User: The target is an SKP1-like protein from Petrosaviidae: MSPEASKKLEPPKMVVLRAYGGAEFEVDVVVASQSGTIKNMIDDGWSVESGVPLPNVEGPVLAKMVEYWKRHVEGGGEEELKEWDKGFVEREKQDLLVITMAAHYLDSQPLFELCCQAVADTIKDMAVEDVREYFGIENDFTPEEERKMRVAHSWAFQ
The starting nanobody, numbered sequentially like the target: EVQLVESGGGLVQPGGSLRLSCAASGRTSSIDHMGWFRQAPGQEREFVALINWDDGRPDYSDSAKGRFTISRDNAKNTVYLQMNSLKPEDTGVYFCAALRRRGPEKWYWGQGTQVTVSS

Reply: All structures and outcomes here are model predictions, so experiments might show something different.

User: What does D32→L + D59→K + G103→E do to the nanobody?

Reply: It is predicted to be severely damaging, and no reliable binding pose emerges. In the starting design, D32 in CDR1 hydrogen-bonds to target N56, D59 in CDR2 forms a salt bridge with target R18, and G103 in CDR3 grazes target Y105. Leucine cannot make that side-chain hydrogen bond, and lysine would face a like charge, so either could contribute.

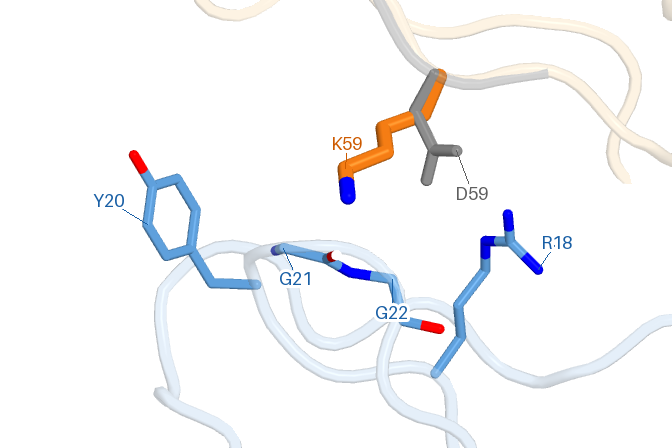
D59→K laid onto the earlier pose near target R18 and Y20, with the old side chain gray, the new one orange and target residues blue. Only one of the repeated predictions is pictured each time, with dashes for its possible hydrogen bonds; the text goes by what most predictions agree on, which may be fewer bonds.

User: And E105→Q alone, in CDR3?

Reply: This change is predicted to be neutral, so the starting design stays the running best. Glutamine retains the packing and hydrogen bonds with target Y105, including the one between backbones, and rests on target T37 instead of M41. The negative charge appears dispensable.

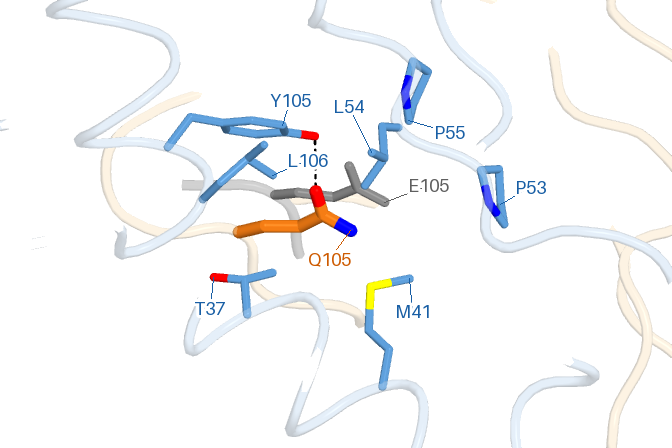
E105→Q among target T37, M41 and Y105.

User: How about D32→E + R57→F + P104→G?

Reply: The trial is predicted to be deleterious. The binder's D32 and R57 normally hydrogen-bond to target N56 and Y20, while P104 brushes target H104 and Y105. Glycine might loosen CDR3, but without a trustworthy pose the cause stays open.

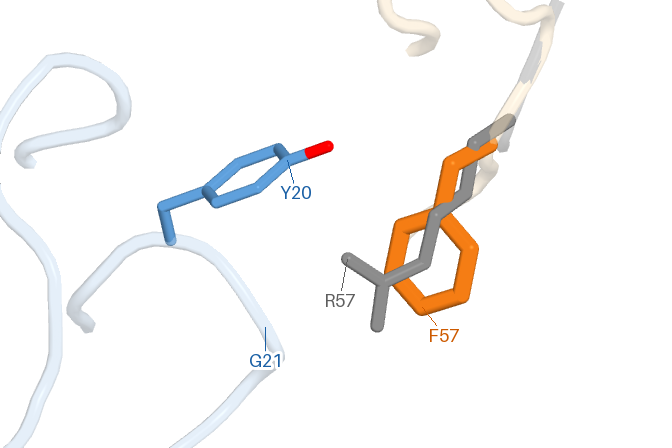
R57→F beside target Y20 and G21.

User: What about R102→P in CDR3?

Reply: It is predicted to be beneficial and becomes the running best. Neither residue touches the target steadily, so the effect seems indirect, perhaps through loop shape. The binder's R101 gains a hydrogen bond to target Y105 and a salt bridge with D140, and its L50 packs against target P53. Its E105 gives up target M41 and one hydrogen bond to Y105.

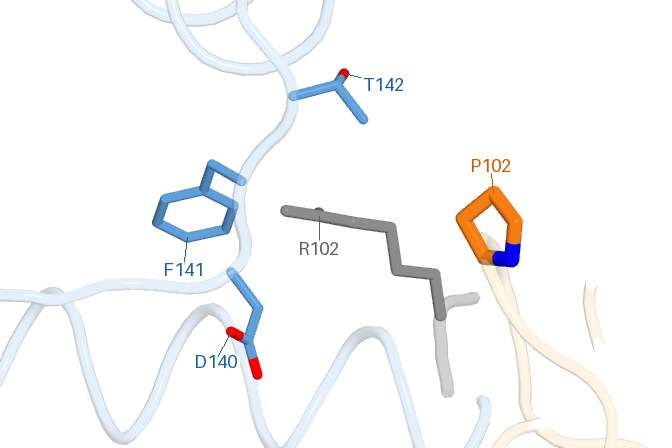
R102→P near target D140, F141 and T142.

User: With that proline in place, what follows from D59→Y + L99→G + P104→D?

Reply: The combination is predicted to be highly deleterious, with no dependable pose. Tyrosine cannot replace D59's salt bridge with target R18, and glycine removes the side chain lying on target P55. Aspartate also brings a negative charge to where P104 meets target D107. Any of these could matter.

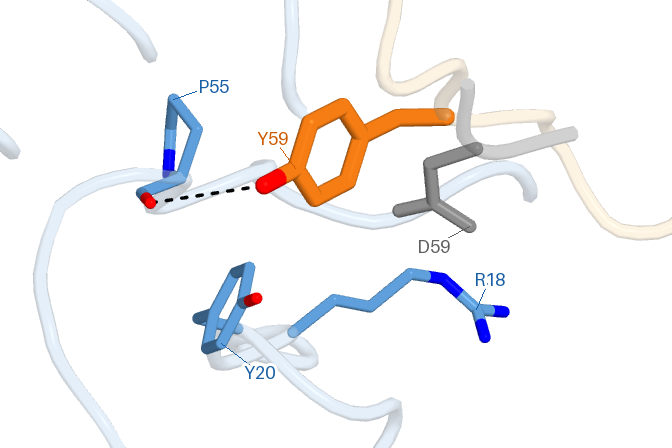
D59→Y near target R18, Y20 and P55.

User: And I31→V + L99→V + E105→Q?

Reply: Together they are predicted to be advantageous, and all three enter the running best. Binder position 31 has no stable contact either way, V99 still sits on target P55, and Q105 packs on target T37 and Y105, hydrogen-bonding to the latter. The binder's H33 gains packing on target Y20 and hydrogen bonds to N56 and the P55 backbone, while L50 leaves target P53 and R101 leaves Y105.

The smaller valine at 99 may let H33 settle closer. E105→Q alone is neutral in the starting design, but no single change can be credited here.

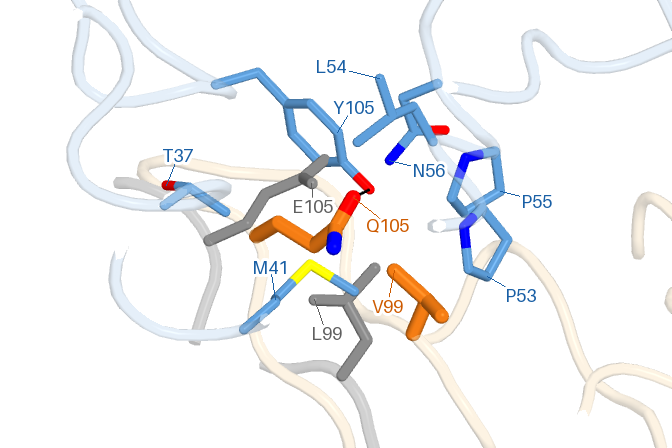
E105→Q and L99→V around target T37, P55, N56 and Y105.

User: What happens with P58→I + P104→L + W107→V?

Reply: This set is predicted to be very damaging and yields no convincing pose. The two prolines touch the target only lightly, whereas the binder's W107 in CDR3 spans target M41, W46, P53 and P55. Valine is probably too small to cover that hydrophobic patch.

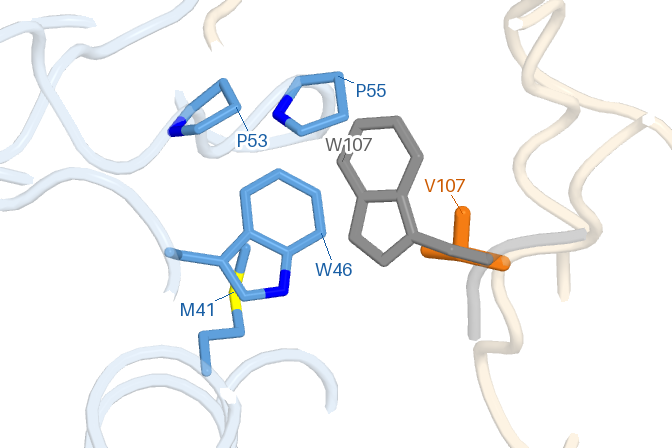
W107→V laid onto the earlier pose against target M41, W46, P53 and P55.

User: How does D32→N + D55→S + P102→S fare?

Reply: It is predicted to be beneficial, and the running best takes all three. N32 keeps the hydrogen bond to target N56, binder position 55 still lacks a steady contact, and S102 skims target E145 and K148. The backbone of the binder's R100 gains a hydrogen bond to target N56. That bond or the reduced negative charge may help, and proline is evidently not required at 102.

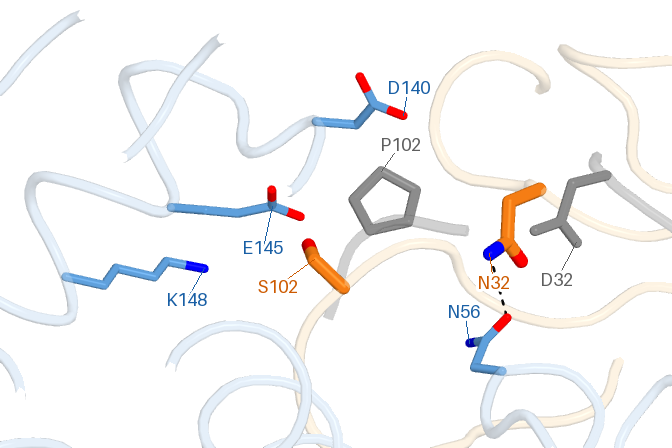
D32→N and P102→S with target N56, E145 and K148.

User: What about R57→V + S102→D + P104→E?

Reply: These changes are predicted to be deleterious. V57 keeps the backbone hydrogen bond to target Y20 but loses arginine's packing there and its salt bridge with target E58. D102 only grazes target Y105, and E104 presses against the like-charged target D107. The binder's V99 also leaves target P55. New contacts from N52 to target Y20 and R100 to target Y105 apparently do not compensate.

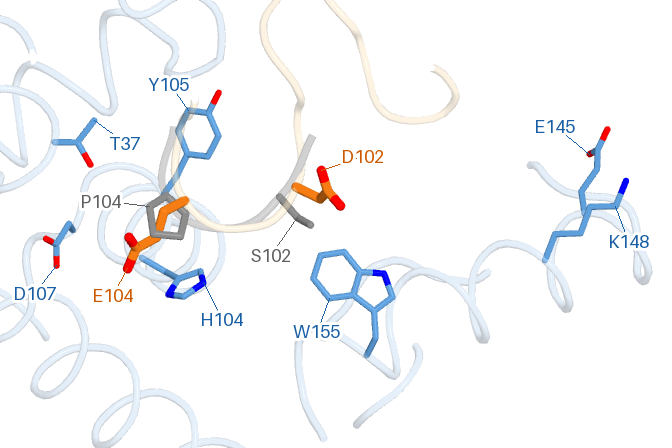
P104→E and S102→D near target Y105, D107 and E145.

User: And N52→E + Q105→I + W107→L?

Reply: The trial is predicted to be strongly damaging, leaving no reliable pose. N52 ordinarily shares a backbone hydrogen bond with target Y20. Isoleucine lacks the polar tip that Q105 offers target Y105, and leucine, though hydrophobic, likely covers less of the patch around target W46 than tryptophan does.

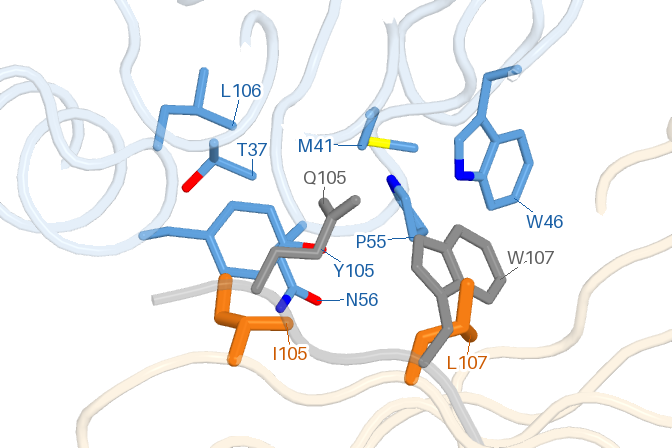
Q105→I and W107→L laid onto the earlier pose near target M41, W46 and Y105.

User: What comes of P58→T + D59→S + W107→N?

Reply: They are predicted to be highly deleterious, and the binder cannot be placed with confidence. In the running best, D59 pairs with target R18, packs against Y20 and G21, and hydrogen-bonds to the G21 backbone. Serine gives up its charge, while asparagine at 107 puts a small polar group on a hydrophobic surface. Two likely anchors change at once.

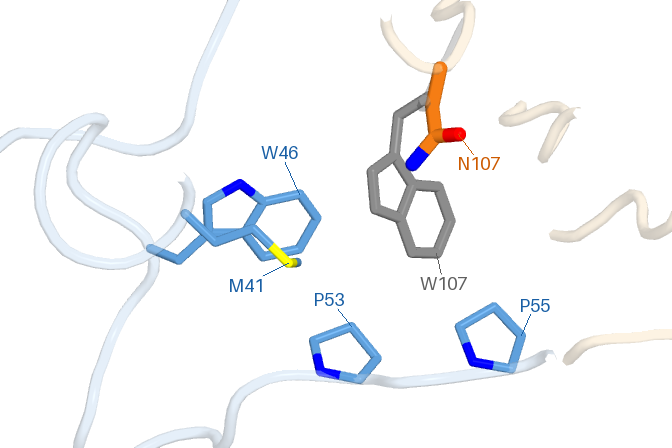
W107→N laid onto the earlier pose facing target M41, W46, P53 and P55.

User: How about I51→F + D59→F + Q105→I?

Reply: This combination is predicted to be severely damaging, again without a credible pose. The binder's I51 has only a glancing contact with target Y20. The other changes put nonpolar side chains where D59 and Q105 bond to target R18 and Y105, which suggests that hydrophobic bulk is a poor substitute for those polar links.

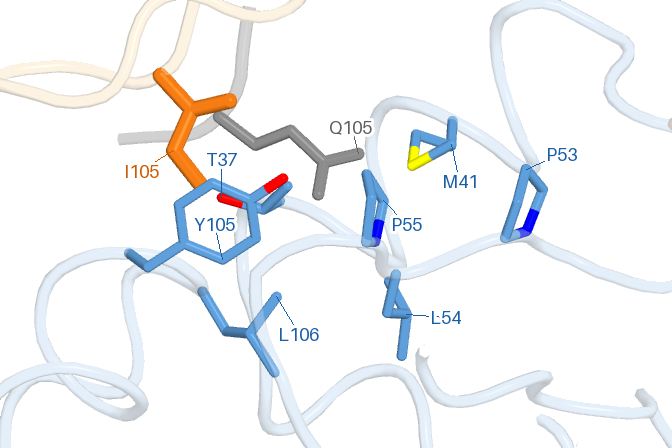
Q105→I laid onto the earlier pose near target T37 and Y105.

User: And L50→R + D59→S + G103→E?

Reply: It is predicted to be very deleterious, and the pose is unresolved. The binder's L50 in CDR2 nestles against target Y20 and P55, where a long, charged arginine may fit badly. The salt bridge with target R18 is forfeited too, and glutamate could crowd target H104 and Y105.

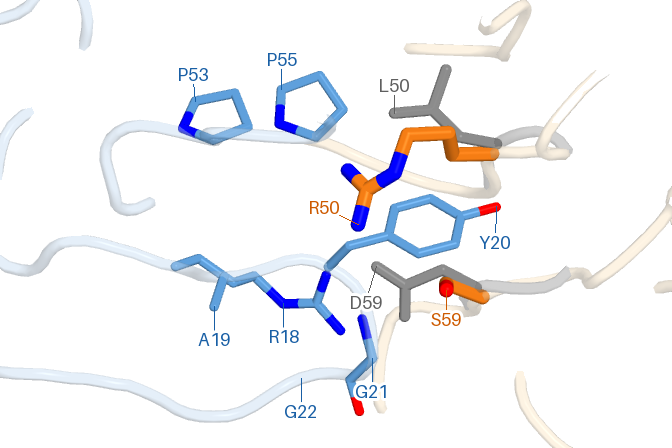
L50→R and D59→S laid onto the earlier pose by target R18, Y20 and P55.

User: What does D59→Q + R101→V + G103→S do?

Reply: The set is predicted to be heavily damaging, with no dependable pose. The binder's R101 and G103 make only faint contacts, with target N56 and with H104 and Y105 respectively, though they may shape the loop. Glutamine at 59 can hydrogen-bond but cannot form a salt bridge with target R18, so polarity alone may be insufficient.

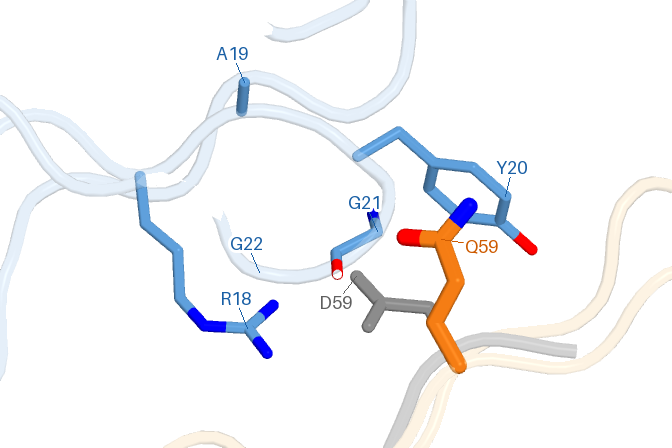
D59→Q laid onto the earlier pose beside target R18, Y20 and G21.

User: What about S29→F + R57→I + V99→P?

Reply: These are predicted to be strongly deleterious, and the binder shifts position. Its residue 29 has no steady contact before or after. I57 retains only the backbone hydrogen bond to target Y20, losing the E58 salt bridge, and P99 holds target P55 but not Y105. Hydrogen bonds from the binder's H33 and R100 to target N56, and from D59 to target G21, also vanish, so the disturbance reaches all three CDRs.

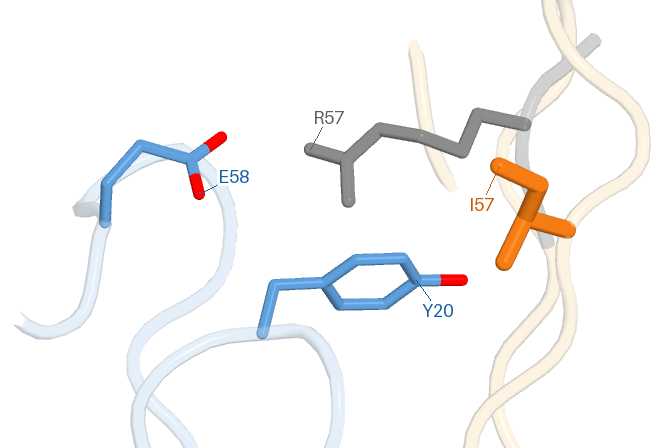
R57→I near target Y20 and E58.

User: And R57→P + P58→I + S102→D?

Reply: This trial is predicted to be damaging. P57 loses the hold on target Y20 and E58, and D102 merely brushes target Y105. I58 now packs on target Y20, but the binder's L50 and N52 lose their backbone hydrogen bonds to it, and L50 its packing there. Moving the proline may reshape CDR2.

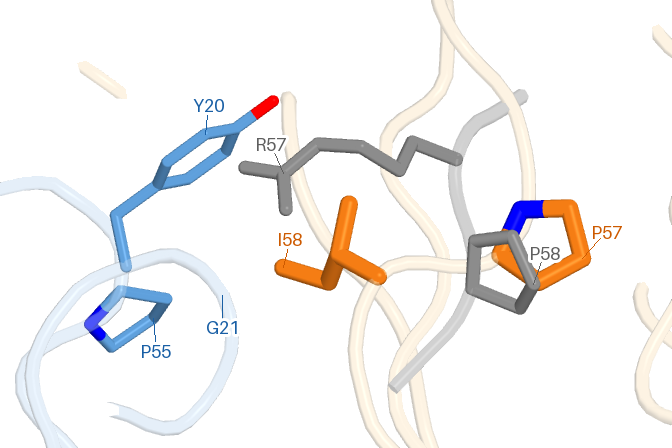
R57→P and P58→I near target Y20, G21 and P55, with the old binder laid onto the new pose.

User: How does D59→P + S102→L + P104→F turn out?

Reply: It is predicted to be severely deleterious, and no trustworthy pose appears. Proline at 59 offers target R18 no charge and constrains the backbone. The CDR3 changes add bulk where the binder only skims target residues such as E145 and H104, so crowding is also possible.

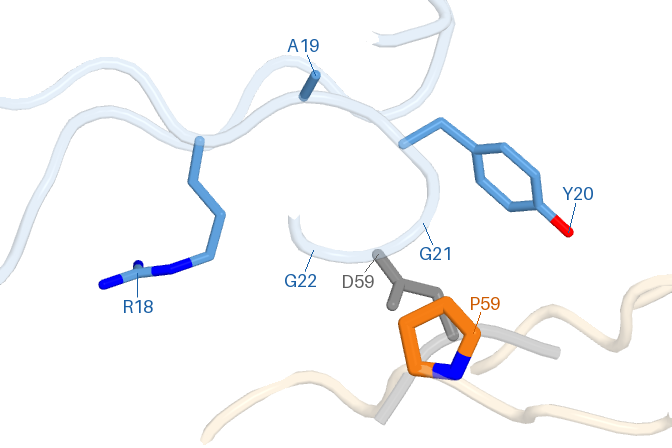
D59→P laid onto the earlier pose near target R18, Y20 and G21.

User: What about L50→F + R57→L + P104→Y?

Reply: The combination is predicted to be highly damaging. F50 still packs on target Y20 and P55 but loses the backbone hydrogen bond to Y20. L57 keeps its own, yet gives up the Y20 packing and the salt bridge with target E58. Y104 adds packing on target H104 and D107, apparently too little to offset the losses.

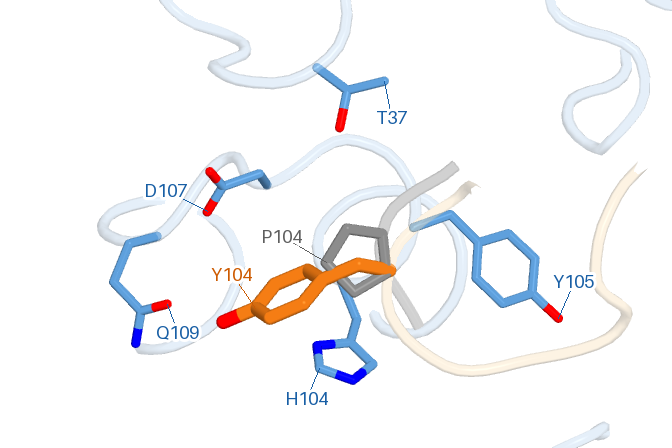
P104→Y beside target H104, Y105 and D107.

User: Which design is best overall, and what does this target want?

Reply: The best carries I31→V + D32→N + D55→S + L99→V + R102→S + E105→Q. It has a confidently modelled interface and is predicted to be greatly advantageous over the start: EVQLVESGGGLVQPGGSLRLSCAASGRTSSVNHMGWFRQAPGQEREFVALINWDSGRPDYSDSAKGRFTISRDNAKNTVYLQMNSLKPEDTGVYFCAAVRRSGPQKWYWGQGTQVTVSS

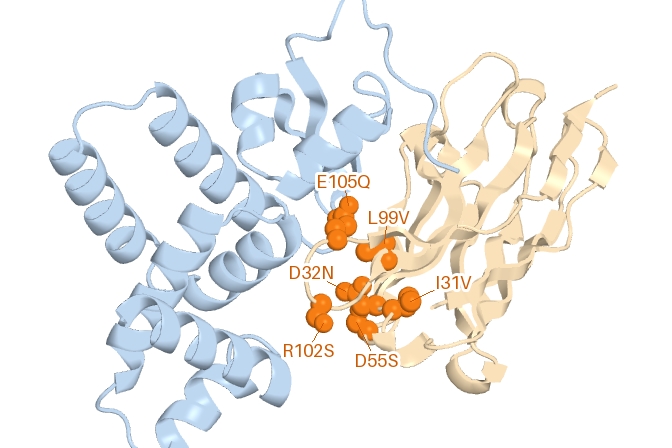
The final complex, with the target pale blue, the binder pale orange and side chains that differ from the start as orange spheres.

The predictions favor a large aromatic at binder position 107 over target M41, W46, P53 and P55, supported by framework F37 and W109. They favor compact aliphatic residues at 50 and 99 against target P55, and hydrogen-bonding side chains such as N32 and H33 toward target N56 and Q105 toward target Y105. In CDR2 they favor complementary charges, with D59 facing target R18 and R57 facing target E58.

They disfavor shrinking W107, removing either of those charges, making 105 hydrophobic, or replacing G103 or P104, particularly with an acid near target D107. Every variant that does so fares worse, but each carries other changes too, so these preferences remain inferences.